Student: How can a small protein grip a site that mixes charged side chains, exposed backbone and greasy groups, much of it on loops? The target is a DUF2199 domain-containing protein from Pseudomonas.

Target sequence: MMCSQCGKDHADDLGELAFRRPDALFALSAEERESKVRESNDWCVIAGERFFLRALLPLAVAQLDDSYCIGIWVELQPRDFERVCELWSDEQQAAEPPFAVRLANSIANLPETVGLEGLLQLSGPTSRPSVTLTASSHPLAMEQANGISLHRAHEYSVVFA

Starting 63-residue minibinder: SSKPLEVTLLNAKGEPVEKYTITVAPEDTVATYRAFLKKLKANGWTMVFKLEDGKELEITRLR

Here is the predicted structure of the unmutated complex.
Amino acid sequence: MMCSQCGKDHADDLGELAFRRPDALFALSAEERESKVRESNDWCVIAGERFFLRALLPLAVAQLDDSYCIGIWVELQPRDFERVCELWSDEQQAAEPPFAVRLANSIANLPETVGLEGLLQLSGPTSRPSVTLTASSHPLAMEQANGISLHRAHEYSVVFA
Amino acid sequence: SSKPLEVTLLNAKGEPVEKYTITVAPEDTVATYRAFLKKLKANGWTMVFKLEDGKELEITRLR
Repeated sequence: MMCSQCGKDHADDLGELAFRRPDALFALSAEERESKVRESNDWCVIAGERFFLRALLPLAVAQLDDSYCIGIWVELQPRDFERVCELWSDEQQAAEPPFAVRLANSIANLPETVGLEGLLQLSGPTSRPSVTLTASSHPLAMEQANGISLHRAHEYSVVFA
Repeated sequence: SSKPLEVTLLNAKGEPVEKYTITVAPEDTVATYRAFLKKLKANGWTMVFKLEDGKELEITRLR
């Protein structure tokens, strides 16, 4: 599939970007991480006070049969995190109303994304939950609402450069 | 000048199978990335990049 903006075939260039941990961990010293942090591949708790989950942020792409999903961490209120834990293996978890969350990772090619508000929807016990950003003028919220081009998905795929 | 990136390719079990240190220049980024994506797709692997501030990014094949 040839990109109309640059003339390159982006089909072989797309990989889904994901963050492996919430940004807040990297503000801590090694000693603080050892003493204050409890974590798994899907959740993180700092000092028993801040609670994070691994989520997906889907961006619709007109040229694909699927969305381009950014793997991103979100921060929840303590009671909501507890509720998610109660539902962790529940086959009916998707019936739970969404949770208010804030993004917990910065993305280098965007204005600050940490703190952006959204709603987290549980997607069943074998799927990561998805986040829908609250409408705003922030480019990521606008892109989620409107969809992105294949070229833009490629830009996310190479954001590390 | 670009700073080196540490790249680790992981198999389906999450075990490291290849490790690289690369310098990503703008003109070489697409070719380097495409080569890694082909390996991921061919083998069902993921890759992890370690950034300057210690943050880790993960790239998987397109679903």

Tutor: It has to compensate polar groups for the water they lose while fitting against the nonpolar ones. All the structures and binding effects here come from computation, not measurement.

Student: What does L62->Y do?

Tutor: Binder loop residue L62 rests against target L14. The mutation is predicted to boost binding, and this candidate becomes the baseline for further mutations. Tyrosine contacts target L14, E16, L64 and D66, hydrogen bonding to D66 and the backbones of L14 and S67. A ring with a polar tip plausibly suits this mixed patch.

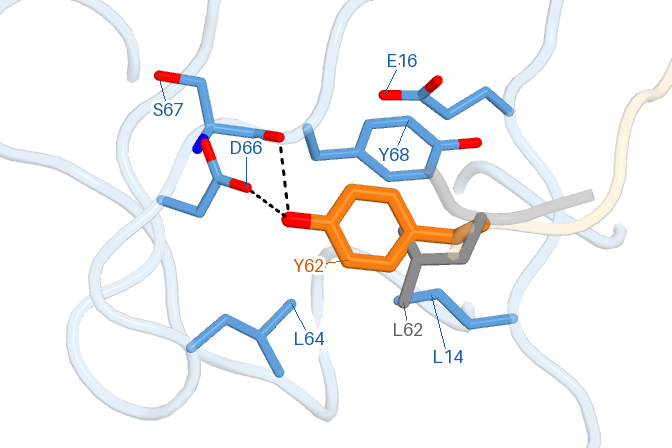
L62->Y near target L14, E16, D66 and S67, with the old side chain gray, the new one orange and target residues blue. Only one of the repeated predictions is pictured each time, with dashes for its possible hydrogen bonds; some don't hold up in repeat predictions, and the text doesn't count them.

Student: And I59->P, in the binder's fourth strand?

Tutor: Isoleucine lies against target G15 and L17. Predicted affinity falls sharply. Proline only grazes target E16. With its constrained ring and no amide hydrogen, it probably distorts a strand that pairs with the target's backbone.

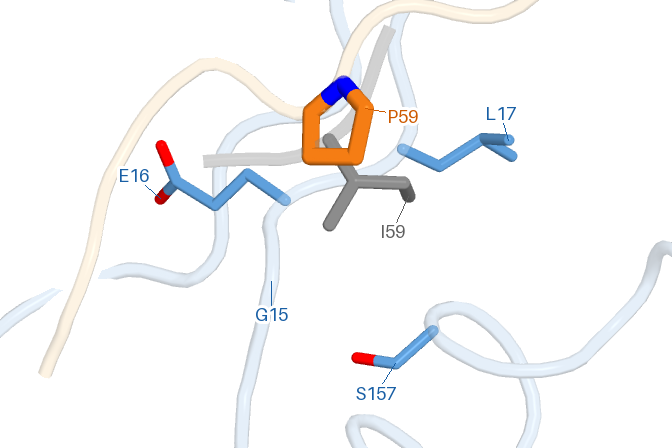
I59->P beside target G15, E16 and L17.

Student: What about R61->M?

Tutor: This loop arginine only brushes target A11, D12, L14 and G15. The swap is predicted to be harmless, and the baseline stays. Methionine just skims target L14, so little seems to be at stake.

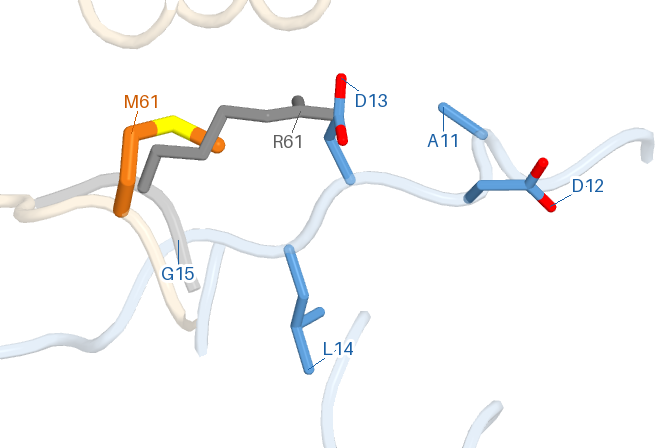
R61->M near target A11, D12, L14 and G15.

Student: How does E58->D fare?

Tutor: From the fourth strand, glutamate pairs with the backbone of target A18 and forms salt bridges with target R20 and R54. The candidate badly underperforms in silico. Aspartate keeps the backbone bond and the R20 bridge but loses R54, presumably because it is one carbon shorter. Binder Y62 also loses its hold on target L14 and E16.

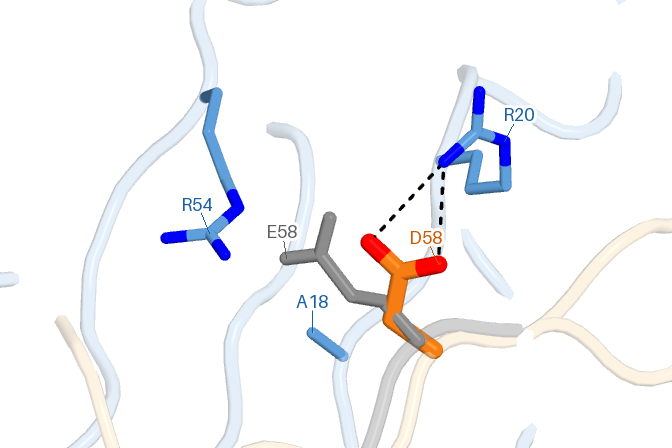
E58->D with target A18, R20 and R54.

Student: What happens with F49->V, in the third strand?

Tutor: The binder's phenylalanine meets target F160. Valine is expected to help, and it joins the baseline. It still touches F160, so the smaller side chain may leave that ring more room while keeping its surroundings nonpolar.

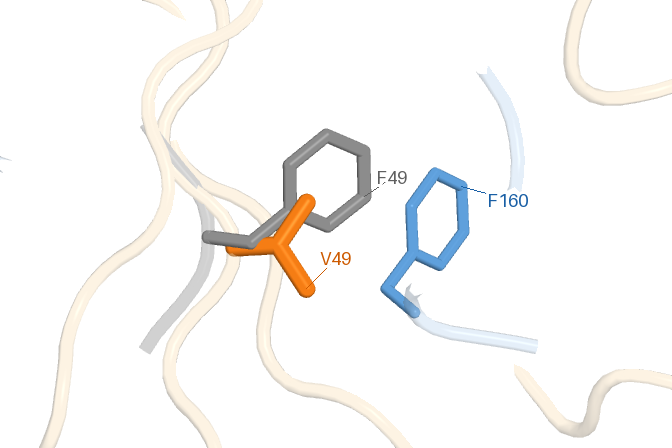
F49->V beside target F160.

Student: And L10->Q, in the first strand?

Tutor: Leucine hardly reaches target R20. Predicted affinity holds steady, so the baseline does too. Glutamine is similarly distant, suggesting a peripheral position.

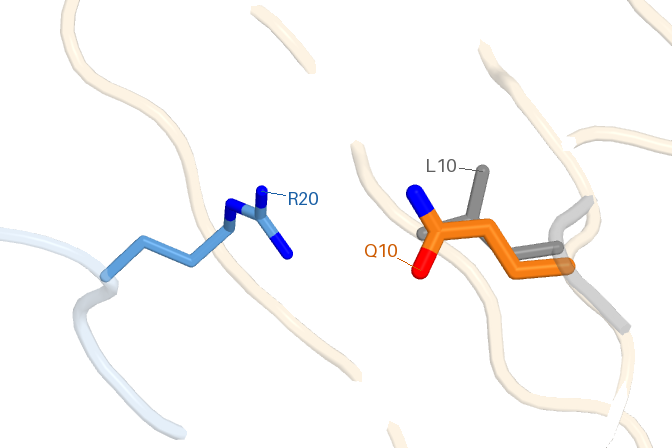
L10->Q near target R20.

Student: What does E56->L change?

Tutor: This fourth-strand glutamate holds target R20 through both a backbone hydrogen bond and a salt bridge. Leucine is predicted to be harmless but is not kept. The backbone bond and packing survive, and binder M47 gains contact with target F160, so this salt bridge looks dispensable.

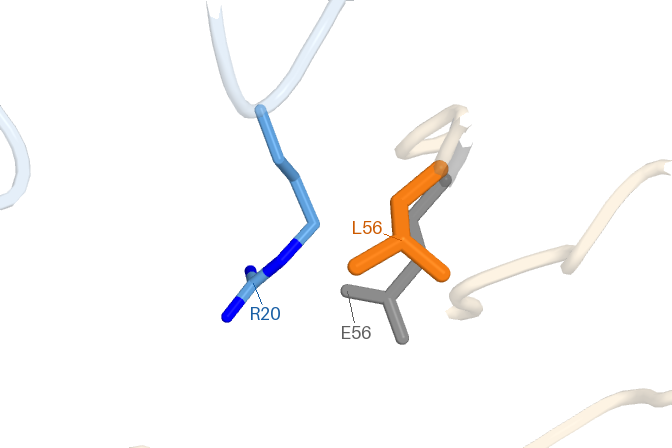
E56->L beside target R20.

Student: How about T29->A, in the binder's helix?

Tutor: Threonine sits against target A161. Predicted affinity rises sharply, making this the baseline. Alanine touches both F160 and A161 of the target, while binder V7 and V24 reach F160 and binder V30 meets target V158. A few other contacts go, but trimming the side chain apparently lets the target's ring settle among the binder's hydrophobic residues.

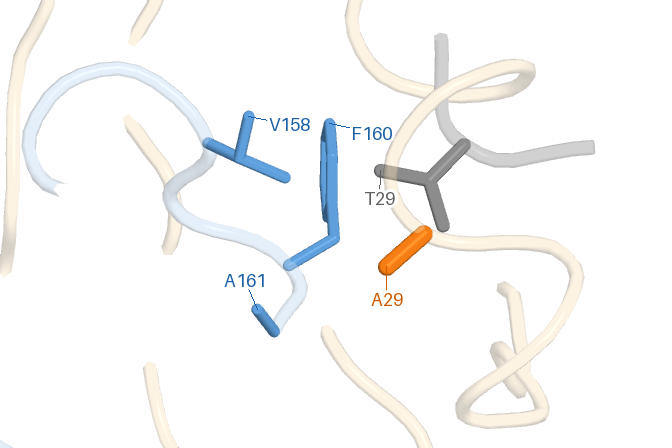
T29->A with target V158, F160 and A161.

Student: What does R61->M do on this baseline?

Tutor: Arginine now makes a backbone hydrogen bond and a salt bridge with target E16. Even so, predicted binding is about unchanged, and arginine stays. Methionine only grazes target D12, L14 and G15. Gains elsewhere, such as binder V49 against target V159, may compensate.

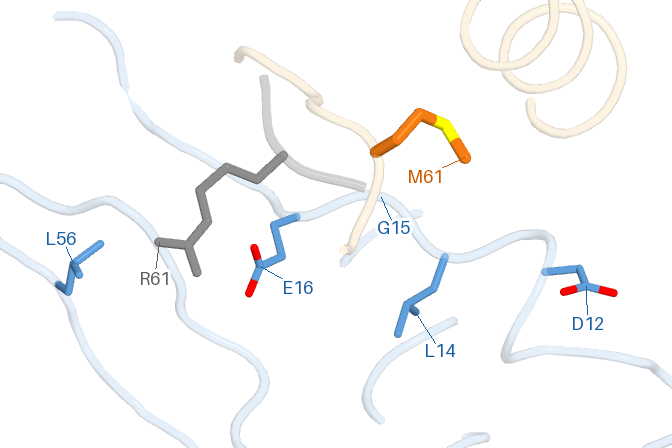
R61->M near target D12, L14, G15 and E16.

Student: And M47->I?

Tutor: This third-strand methionine lies against target F160. The mutation is expected to hurt greatly. Isoleucine makes no lasting target contact, the binder shifts, and its V7, V24 and A29 all lose F160. A stiffer, branched side chain probably cannot line the pocket as flexible methionine does.

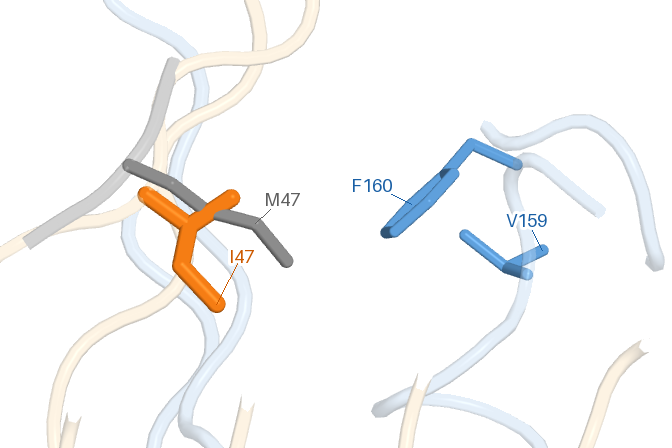
M47->I near target V159 and F160.

Student: What about F36->V, in the helix?

Tutor: That phenylalanine also touches target F160. Valine is predicted to be very harmful. It has no stable contact with the target, the binder moves, and the same three residues lose F160. The large ring likely forms a pocket wall that valine cannot supply.

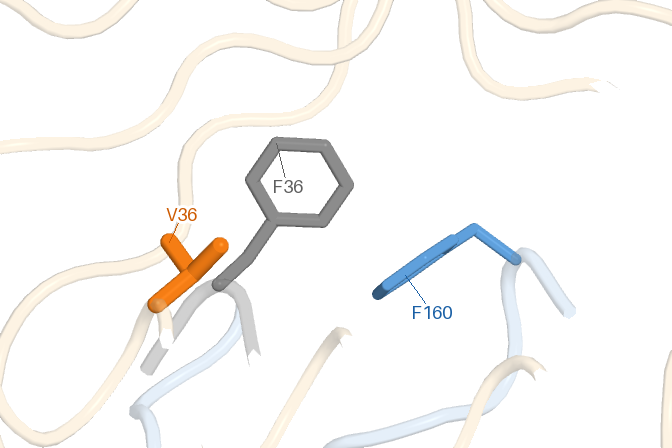
F36->V near target F160.

Student: How does V48->I compare?

Tutor: Valine, on the third strand, leans on target R20. The candidate matches the baseline in silico and is set aside. Isoleucine makes the same contact, so its extra carbon seems to add nothing.

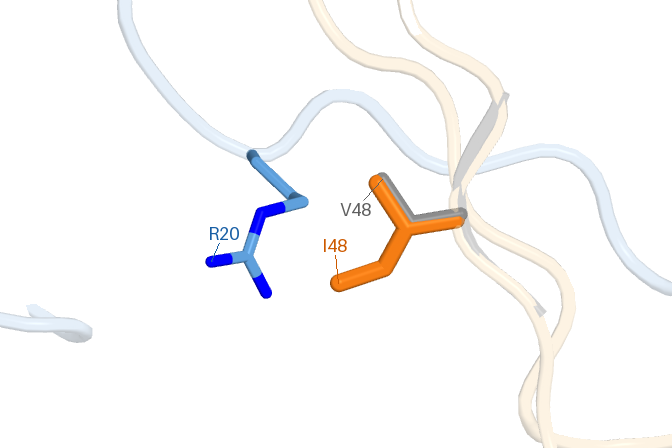
V48->I beside target R20.

Student: And D53->T?

Tutor: This loop aspartate scarcely meets target F26. The mutation is expected neither to help nor to hurt, and is not carried forward. Threonine remains at the fringe, which may explain the tolerance, although binder K55 gains contacts with target F19 and S106.

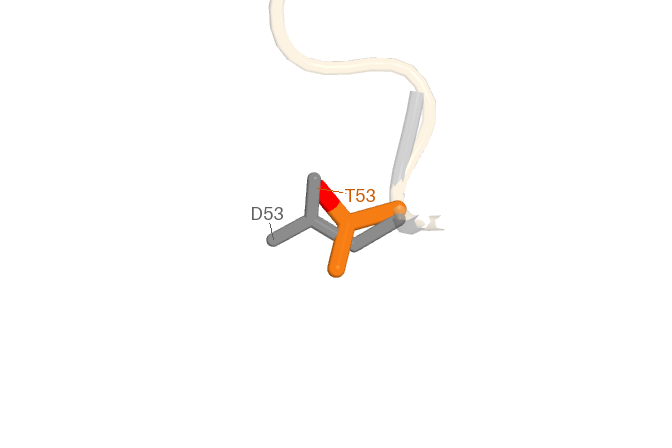
D53->T, with no target residue close enough to be drawn.

Student: What follows from G54->F?

Tutor: Glycine, in the fourth strand, only brushes target F26. Phenylalanine is predicted to diminish binding severely. It reaches target F26 and R33, but binder V7, V24 and A29 lose target F160. The added bulk, or the loss of glycine's backbone freedom, may unseat the pocket from a distance.

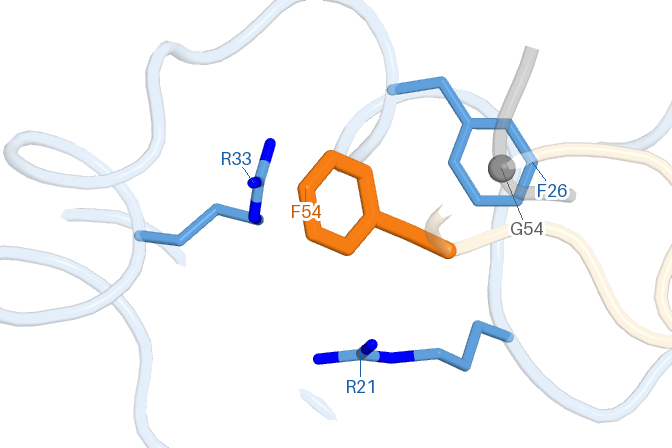
G54->F with target R21, F26 and R33.

Student: What about Y62->R?

Tutor: In the current baseline, tyrosine only skims target L14 and G15. Predicted affinity stays level, and tyrosine is retained. Arginine touches target L14 and forms salt bridges with target E16 and D66, but binder R61 loses its backbone bond to E16. The neighbours may simply be trading contacts.

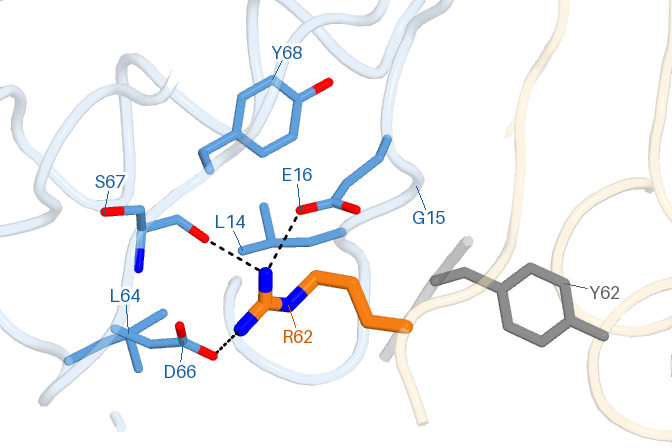
Y62->R near target L14, E16, D66 and S67.

Student: And Y33->Q, in the helix?

Tutor: Tyrosine hydrogen bonds to the backbone of target D13 and G15, and lies against target D13, S157, V158 and F160. This candidate underperforms in silico. Glutamine keeps V158 and F160 but bonds to the backbone of target S157 and V159 instead. It seems too short to span both stretches of the target.

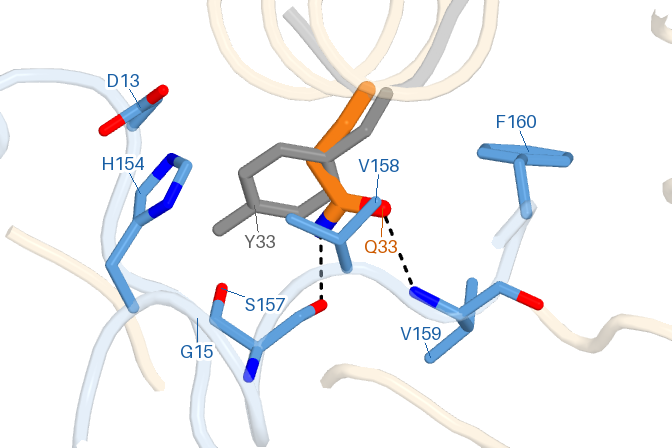
Y33->Q with target D13, G15 and S157 through F160.

Student: How does L57->V fare?

Tutor: This fourth-strand leucine nestles against target L17, F19 and V159. Valine is predicted to be harmless, though it is not adopted. It keeps those partners, so a smaller hydrophobic group apparently suffices.

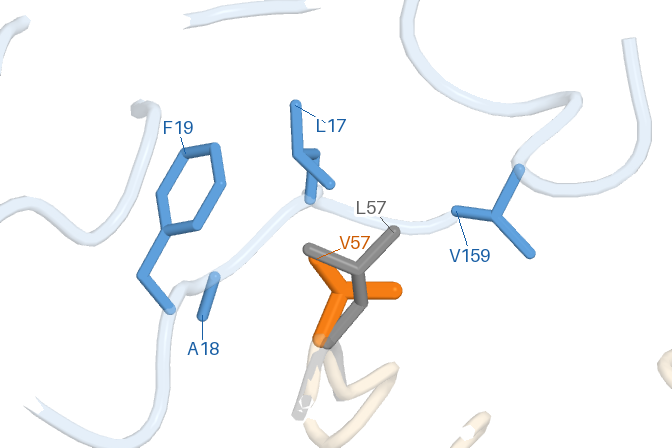
L57->V beside target L17, F19 and V159.

Student: What does V49->W do?

Tutor: Valine contacts target F160. With tryptophan, predicted affinity falls steeply. The new ring touches F160, as does binder L57, but binder L5, V7 and V24 lose it. Crowding would explain the order here: valine ahead of phenylalanine, and far ahead of tryptophan.

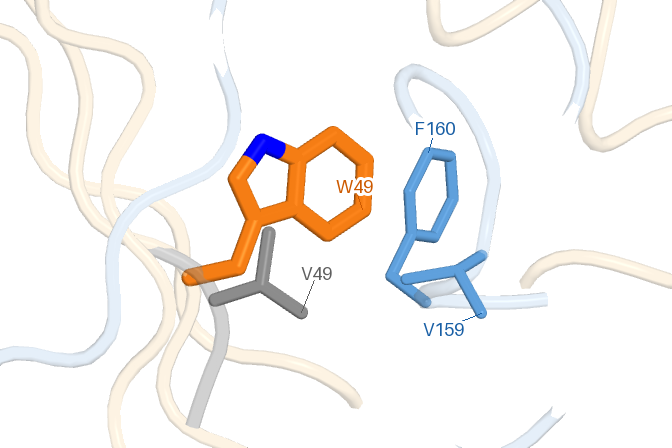
V49->W near target V159 and F160.

Student: Which candidate is best overall?

Tutor: The one carrying T29->A + F49->V + L62->Y. It far outperforms the start in silico, and its interface is predicted with confidence.

Its sequence: SSKPLEVTLLNAKGEPVEKYTITVAPEDAVATYRAFLKKLKANGWTMVVKLEDGKELEITRYR

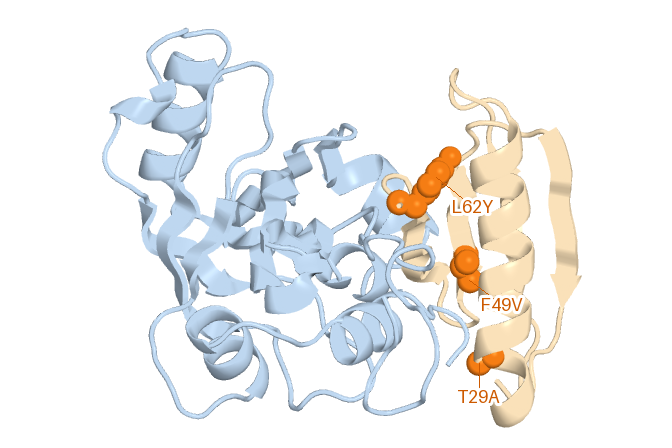
The whole final complex, with the target pale blue, the binder pale orange and side chains that differ from the start as orange spheres.

Student: So what does this target want from a binder?

Tutor: Above all, the predictions favor a fitted hydrophobic pocket for target F160. On the binder, that means small side chains at 29 and 49, phenylalanine at 36 and methionine at 47, with tyrosine at 33 linking the target's tail to its loop around D13.

They also favor a binder strand paired with the target's backbone, carrying a hydrophobic residue at 57, isoleucine at 59 and, at 58, a glutamate long enough to reach target R54. At binder position 62, tyrosine is preferred to leucine, and arginine does about as well as tyrosine. The charges at binder positions 53, 56 and 61 each appear optional.

The changes to avoid, by these predictions, are proline at binder position 59, bulky rings at 49 or 54, branching at 47, and shorter side chains at 33, 36 or 58.